# Side-chain swaps in a minibinder against a VanZ-like protein

The target was a VanZ-like domain-containing protein from Chloroflexota: MVHRTATALLFRRWLPLLFWMAAIFFMSNQPSEILPIYGSWDWVVKKGAHFLAYALLAVLAFRVTREGPRPYLTAFFIAVAYAISDEIHQLFVDGRHGTAVDVMIDSLGALAALWLIHRKQITTNWERNR

The starting design was a 94-residue minibinder: MEEPIKFLVDIAEELLEELEKELKKNKDNKKKAKFIVAVYEHGLSGIMGALALLGDKKNVKKVGDKFLKIFKKSPEYKKAYPQIKMQIEAILDI

This is the structural model for those sequences.
């Protein structure tokens, strides 16, 4: 039986993830002509933003998955599935192009974030057990 | 405690296990099987790309070979196998 308190705690863990997914969708829904242009740095800045956006997405997904089975795999899967969905969505936005390179960069961002979480948990456990 | 390579390989092995399980579960639903392969291929490409950037081409090949073996069971095998194999070989050239 699920109590209101347990349901509220589950909602609080999901809310940041859902918000960030909506934020990524909103930014992907903008036509390219209103996005900033950074000259010769434009490609690097935009790919860096993708890396960081999906790094954060993986962190927020891990907050949901961490008490379940295979939390790193599940968080990574969520990030990759969303990146593919975002790539498909971009095909319908003028001037935006989803590519396999974008999904790879998003995946690397997610993996980097999950690695840092994993490393920090190992370090924290060492300190607690000492 | 754990090397980044071991972390990446562990996730890749878990992904491959779940891929095989999901393809067996959905063997009669070609559309769903096609979507499953697409999601898992992109995830494994990310991991193989990370392994290649760390210089561990042995594990890129190991993960790639396991994926191709499982992929032969999918409805897209005949159409997509050459393209996916070429993608893995391109990652090995990084």
């Amino acid at each position: 039986m699920v109590h209101r308190t347990a349901t509220a705690l589950l909602f609080r863990r999901w809310l940041p993830l859902l918000f960030w997914m909506a934020a990524i969708f909103f930014m992907s829904n903008q036509p390219s002509e209103i996005l900033p242009i950074y000259g010769s740095w434009d490609w690097v800045v935009k790919k860096g933003a993708h890396f960081l956006a999906y790094a954060l997405l993986a962190v927020l997904a891990f907050r949901v998955t961490r008490e379940g089975p295979r939390p790193y795999l599940t968080a990574f899967f969520i990030a990759v599935a969303y990146a593919i969905s975002d790539e498909i969505h971009q095909l319908f936005v003028d001037g935006r192009h989803g590519t396999a390179v974008d999904v790879m960069i998003d995946s690397l961002g997610a993996l980097a974030a999950l690695w840092l979480i994993h490393r920090k948990q190992i370090t924290t456990n060492w300190e607690r057990n000492r | 405690m754990e090397e980044p390579i071991k972390f990446l390989v562990d996730i890749a092995e878990e992904l491959l296990e779940e891929l095989e399980k999901e393809l067996k579960k959905n063997k009669d639903n070609k559309k769903k099987a096609k979507f499953i392969v697409a999601v898992y291929e992109h995830g494994l490409s990310g991991i193989m790309g990370a392994l290649a950037l760390l210089g561990d081409k042995k594990n890129v090949k190991k993960v790639g070979d396991k994926f191709l073996k499982i992929f032969k069971k999918s409805p897209e095998y005949k159409k997509a196998y050459p393209q996916i194999k070429m993608q893995i070989e391109a990652i090995l050239d990084i």

The site was a largely hydrophobic, helical surface of the target, with Arg70 in a loop at one edge. The binder's first helix lay along target Tyr72, Leu73, Phe76, Leu111, Leu114, Trp115 and His118, and formed salt bridges to Arg70. Its second helix met Phe76, Phe77, Ala81, Ile84, Val103 and Leu111.

All structures and binding changes described here were computed, not measured. Each mutant was compared with the parent sequence, meaning the best design up to that point.

## Glu14 to Lys and Ala50 to Tyr

Following the swaps of Glu14 to Lys and Ala50 to Tyr, predicted binding was greatly reduced. The mutant could not be placed reliably on the target. Binder Glu14 had rested against target Arg70 and Leu73, while Ala50 had grazed Leu108 and Leu111. Charge repulsion from lysine or crowding by tyrosine could have been responsible.

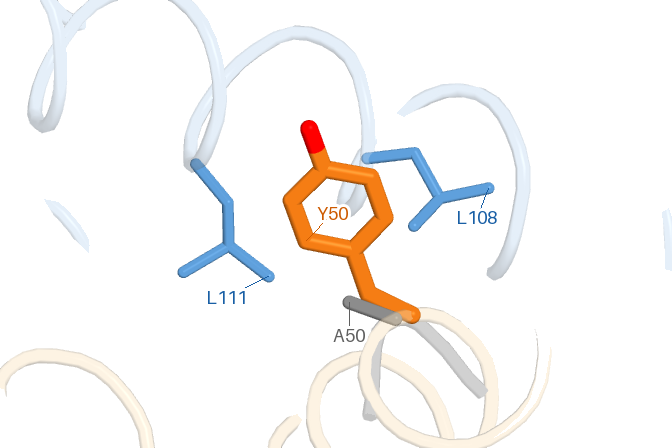
Ala50 to Tyr is overlaid on the parent's pose near target Leu108 and Leu111, with the old side chain gray, the new one orange and target residues blue. Here and below, any dashes link polar atoms that lie close in one sampled model; some don't hold up in repeat predictions, and the text doesn't count them.

## Glu14 to Thr and Glu18 to Gln

For Glu14 to Thr with Glu18 to Gln, the computed verdict was a large loss. No dependable binding arrangement emerged. Both binder glutamates had contacted target Arg70, Glu18 through a salt bridge, so removing two negative charges there may have loosened this edge. Threonine is also shorter and less suited to a helix.

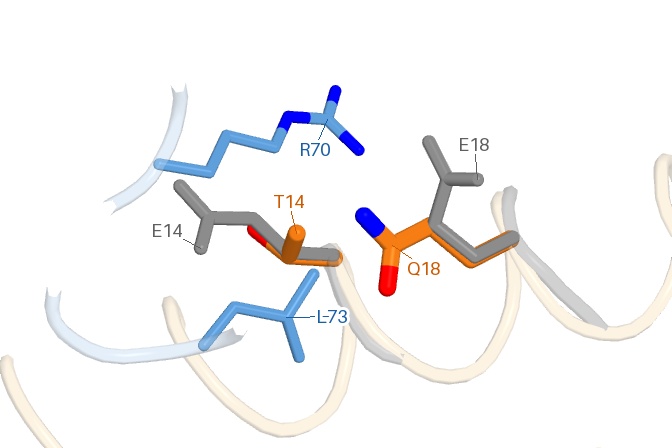
Glu14 to Thr and Glu18 to Gln are overlaid on the parent's pose beside target Arg70 and Leu73.

## Gly46 to Ala

Changing Gly46 to Ala seemed to help predicted binding. Glycine, in the binder's second helix, had only brushed target Ser107, Leu108 and Leu111, whereas alanine settled against Ser107. Binder Glu14 also gained a salt bridge to Arg70, and Phe35 reached Ala81 and Ile84. The added methyl group probably filled a small gap and steadied the helix. This mutant became the parent sequence.

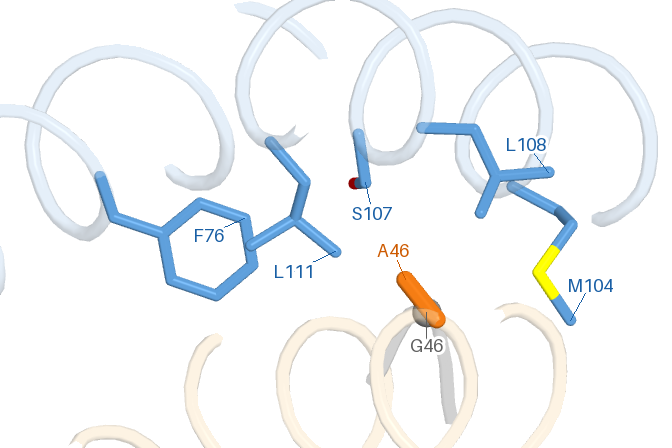
Gly46 to Ala is shown among target Phe76, Met104, Ser107, Leu108 and Leu111.

## Glu2 to Ser, Leu8 to Val and Glu18 to Gln

After Glu2 to Ser, Leu8 to Val and Glu18 to Gln, modelled binding was reduced. Binder position 2 made no lasting contact either way. Valine scarcely reached target Leu111, which leucine had covered, and Gln18 touched Arg70 without a salt bridge. Binder Glu14 lost Arg70, Phe35 lost Ile84, and Lys21 approached the like-charged Arg70. A new hydrogen bond from binder Glu3 to target His118 apparently did not compensate.

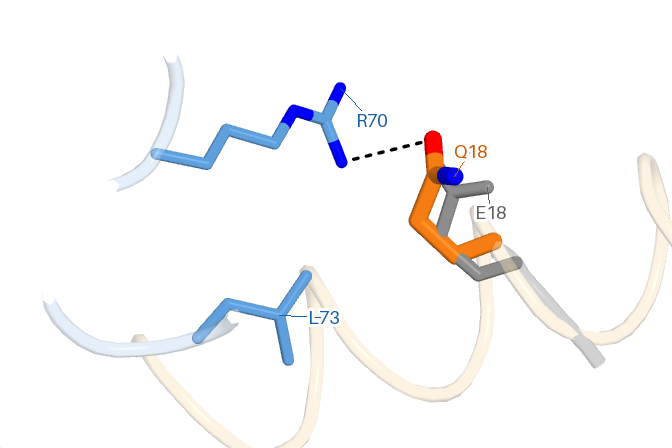
Glu18 to Gln is shown beside target Arg70 and Leu73.

## Pro4 to Trp and Phe35 to Glu

Pro4 to Trp combined with Phe35 to Glu was predicted to bring a large loss. The mutant's position on the target was uncertain. Binder Pro4 had lain against target Trp115, and Phe35 against Ala81 and Ile84. Tryptophan may have been too bulky, or glutamate too polar for its hydrophobic neighbours.

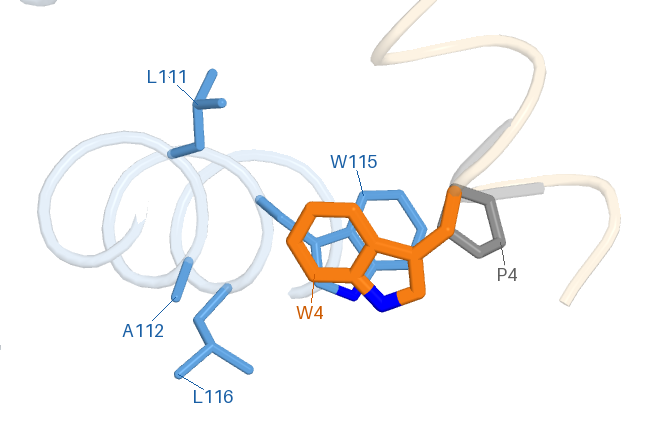
Pro4 to Trp is overlaid on the parent's pose near target Leu111, Ala112, Trp115 and Leu116.

## Glu14 to Arg and Ile47 to Met

Swapping Glu14 to Arg and Ile47 to Met appeared to hurt predicted binding badly. No convincing complex was obtained. Arginine replaced the binder's Glu14 salt bridge with a positive charge near target Arg70, echoing the earlier lysine. Flexible methionine may also have fitted target Phe76 and Leu111 less well than branched isoleucine had.

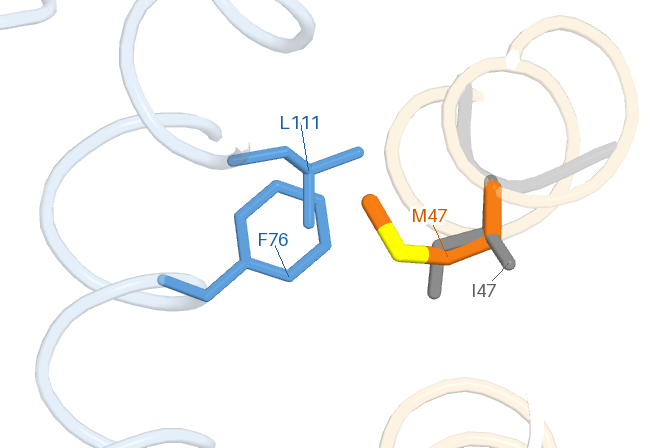
Ile47 to Met is overlaid on the parent's pose beside target Phe76 and Leu111.

## Phe7 to Glu

With Phe7 changed to Glu, computed binding fell sharply. The binder no longer had a well-defined placement. Its phenyl ring had nestled among target Tyr72, Leu114, Trp115 and His118. This swap was made alone, and the likely explanation was that a charged carboxylate could not replace a ring in such aromatic, hydrophobic surroundings.

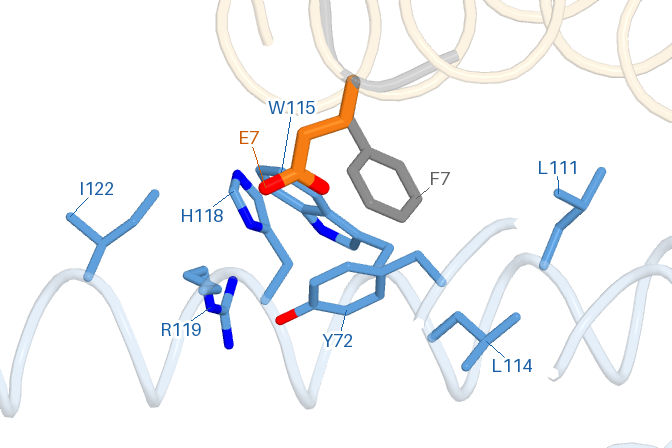
Phe7 to Glu is overlaid on the parent's pose among target residues including Tyr72, Leu114, Trp115 and His118.

## Ile11 to Val and Ala46 to Ser

The modelled result for Ile11 to Val with Ala46 to Ser was a large loss. The docking arrangement became unreliable. Binder Ile11 had only just reached target Tyr72, Leu73, Phe76 and Leu111, so the shorter valine may have left a gap. Serine put a hydroxyl where alanine had met Ser107, perhaps without a suitable hydrogen-bond partner.

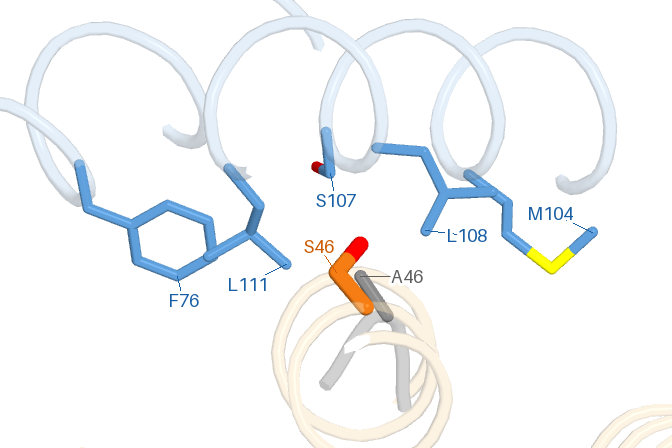
Ala46 to Ser is shown with target Phe76, Met104, Ser107, Leu108 and Leu111.

## Glu2 to Asp and Val39 to Leu

Together, Glu2 to Asp and Val39 to Leu seemed not to matter for predicted binding. Binder position 2 still had no persistent contact. Leu39 kept target Phe77 and Ala81 but gave up Val80 and Ile84. Binder Phe35 lost its contacts and Glu14 its salt bridge, yet these losses were not reflected in the outcome. The parent sequence was retained.

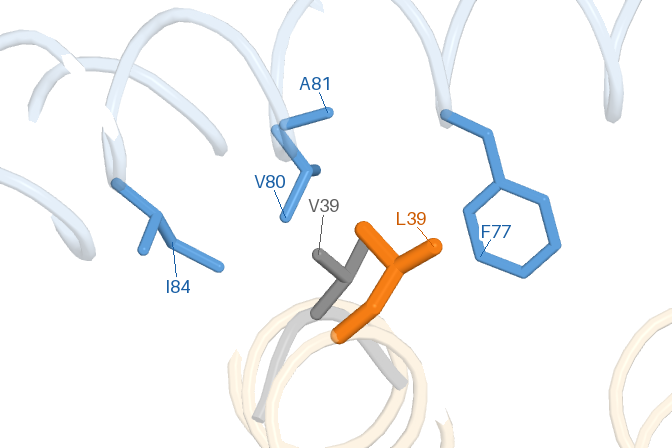
Val39 to Leu is shown against target Phe77, Val80, Ala81 and Ile84.

## Glu2 to Pro and Glu14 to Gln

Following Glu2 to Pro and Glu14 to Gln, predicted binding was enhanced. Proline, which suits the start of a helix, gave the binder a new contact with target Ile122. Gln14 still lay against Arg70 and Leu73 without the salt bridge, although binder Lys21 drew near the like-charged Arg70. A negative charge at position 14 was evidently dispensable while Glu18 remained. Neither swap could be credited alone, and both entered the parent sequence.

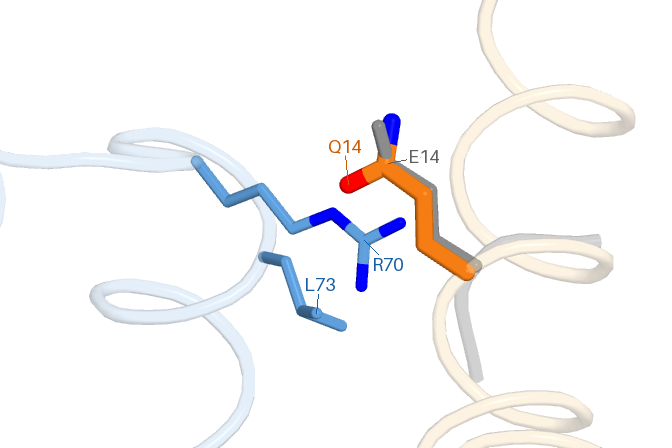
Glu14 to Gln is shown beside target Arg70 and Leu73.

## Leu8 to Tyr and Gly43 to Glu

For Leu8 to Tyr with Gly43 to Glu, the prediction was a large loss. Binder Tyr8 kept target Leu111, hydrogen-bonded to its backbone and reached Trp115. Glu43 pressed against Phe76, Phe77 and Val80, where glycine had merely skimmed Phe76 and Val80. Binder Phe35 lost Ala81 and Val39 lost Val80, while Lys21 left Arg70. Forcing a charge against hydrophobic side chains plausibly cost more than the added contacts returned.

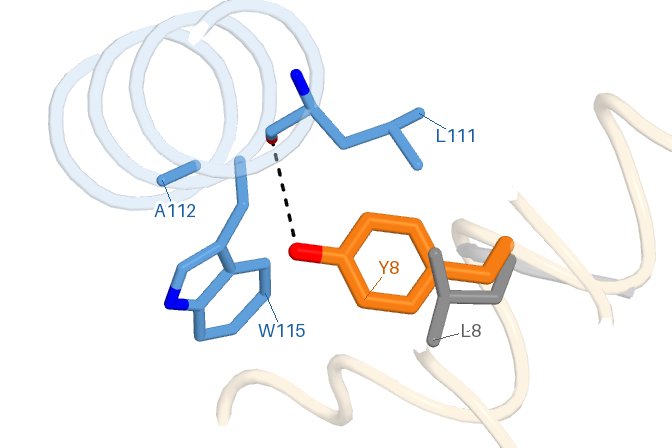
Leu8 to Tyr is shown with target Leu111, Ala112 and Trp115.

## Glu18 to Gln and Tyr40 to Phe

The pairing of Glu18 to Gln and Tyr40 to Phe appeared to weaken modelled binding. Binder Phe40 met target Phe77 as tyrosine had, but Gln18 lost the salt bridge and hardly reached Arg70. Binder Glu3 gained a hydrogen bond to His118, and Lys21 moved away from Arg70. The missing salt bridge was the likelier cause, consistent with both earlier Gln18 mutants.

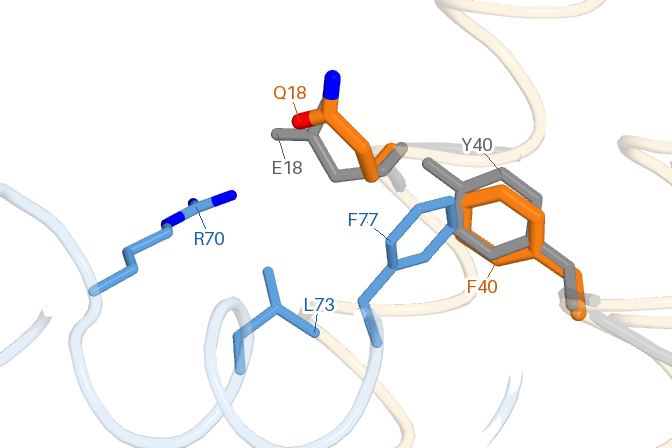
Glu18 to Gln and Tyr40 to Phe are shown with target Arg70, Leu73 and Phe77.

## Phe7 to Ile and Gly43 to Met

After Phe7 to Ile and Gly43 to Met, expected binding was much reduced. The complex could not be modelled with confidence. Isoleucine, although hydrophobic, lacked the flat ring that had met target Tyr72, Leu114, Trp115 and His118. Methionine added bulk beside Phe76 and Val80, as glutamate had, suggesting that binder position 43 might have little room whatever the charge.

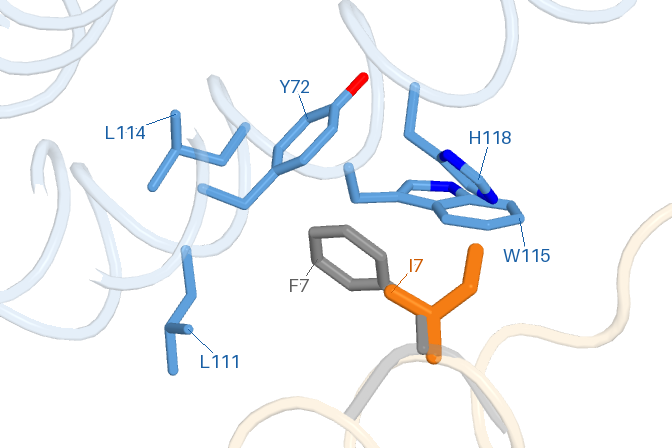
Phe7 to Ile is overlaid on the parent's pose among target Tyr72, Leu111, Leu114, Trp115 and His118.

## Leu15 to Ala and Val39 to Leu

The computed verdict on Leu15 to Ala with Val39 to Leu was a gain. Binder position 15 exchanged target Leu73 and Phe76 for Phe77. Leu39 contacted Phe77, Val80 and Ala81 but no longer Ile84, and binder Phe35 lost Ala81. The contacts alone did not explain the gain. Since Leu39 had appeared in a neutral mutant, the smaller Ala15 may have let the helices settle better. Both swaps joined the parent sequence.

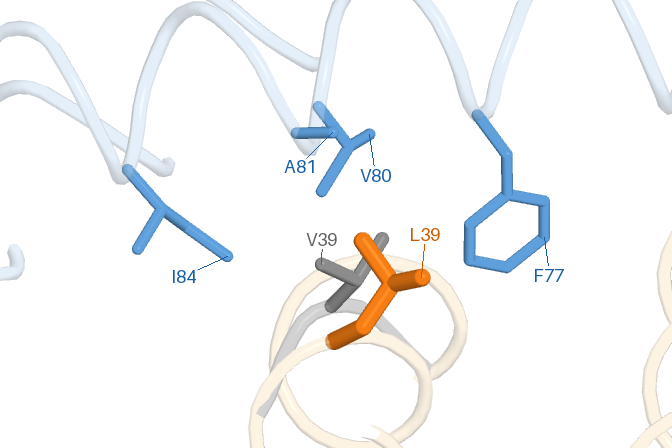
Val39 to Leu is shown beside target Phe77, Val80, Ala81 and Ile84.

## Leu39 to Ile

Changing Leu39 to Ile seemed to make little difference to predicted binding. Isoleucine retained target Phe77 but lost Val80 and Ala81, suggesting that the exact shape of this hydrophobic binder side chain was secondary. Leucine stayed in the parent sequence.

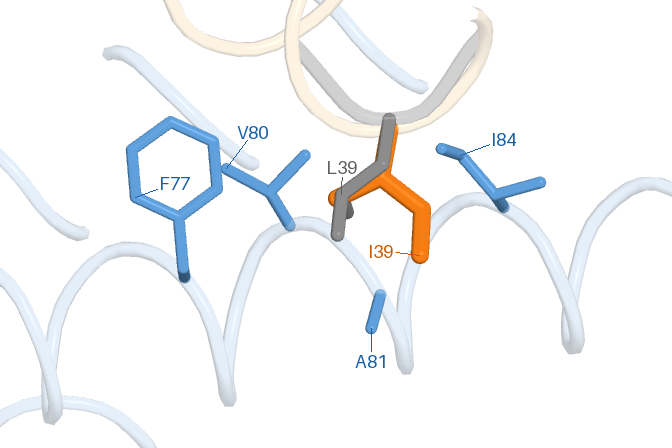
Leu39 to Ile is shown with target Phe77, Val80, Ala81 and Ile84.

## Met1 to Ser, Ile11 to Leu and His42 to Asn

Following Met1 to Ser, Ile11 to Leu and His42 to Asn, modelled binding was enhanced. Binder position 1 made no stable contact, and Asn42 preserved histidine's contacts with target Ile84 and Val103. Leu11 engaged Tyr72, Leu73 and Phe76, where isoleucine had held only Tyr72, and binder Glu18 settled against Arg70. Leucine's reach offered the most plausible explanation, though it was not tested alone. All three swaps were kept.

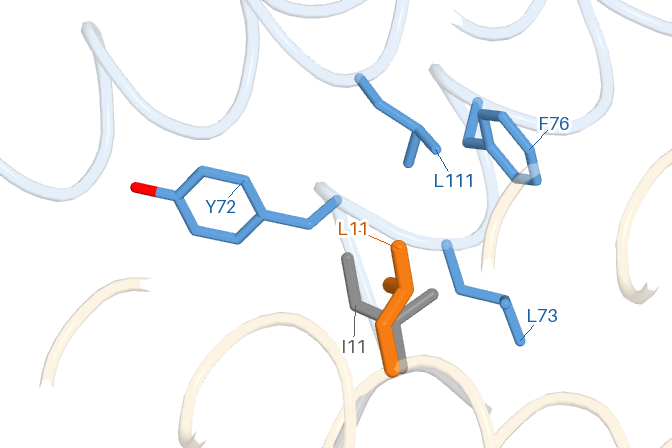
Ile11 to Leu is shown among target Tyr72, Leu73, Phe76 and Leu111.

## The final design and the target's preferences

That last mutant was the best overall, with a confidently modelled interface and far better predicted binding than the starting design.

Its sequence was: SPEPIKFLVDLAEQALEELEKELKKNKDNKKKAKFIVALYENGLSAIMGALALLGDKKNVKKVGDKFLKIFKKSPEYKKAYPQIKMQIEAILDI

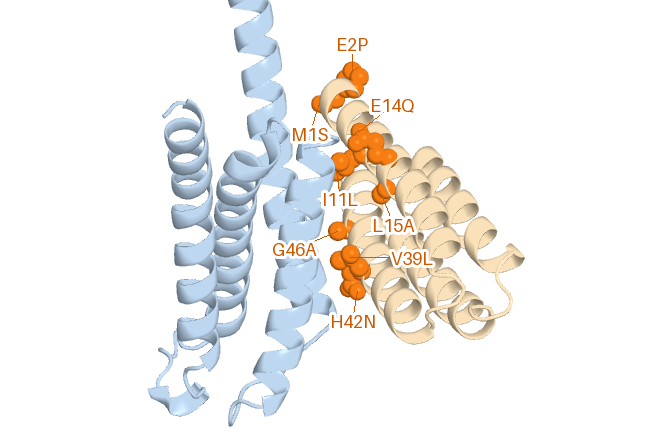
The final complex is shown with the target pale blue, the binder pale orange and side chains that differ from the start as orange spheres.

The predictions favored a hydrophobic face on the binder's first helix: aromatic Phe7 among target Tyr72, Leu114, Trp115 and His118, Leu8 against Leu111, Leu11 across Tyr72, Leu73 and Phe76, and compact Pro4 against Trp115. Beside target Arg70, they favored keeping acidic Glu18, while Glu17 supplied another salt bridge and position 14 accepted neutral glutamine.

On the second helix, the preferred design placed an aliphatic residue at 39 and Tyr40 against target Phe77, Asn42 against Ile84 and Val103, and Ile47 against Phe76 and Leu111. Small side chains suited the close approaches, with Ala15 of the first helix near Phe77, Gly43 near Phe76 and Val80, and Ala46 against Ser107.

The single swaps argued most directly for alanine over glycine at binder position 46 and against an acid at 7. More tentatively, because the evidence came from combined swaps, the predictions disfavored positive charge at 14, removing the charge at 18, shortening 8 or 11, adding bulk at 4, 43 or 50, and putting a polar side chain at 35 or 46.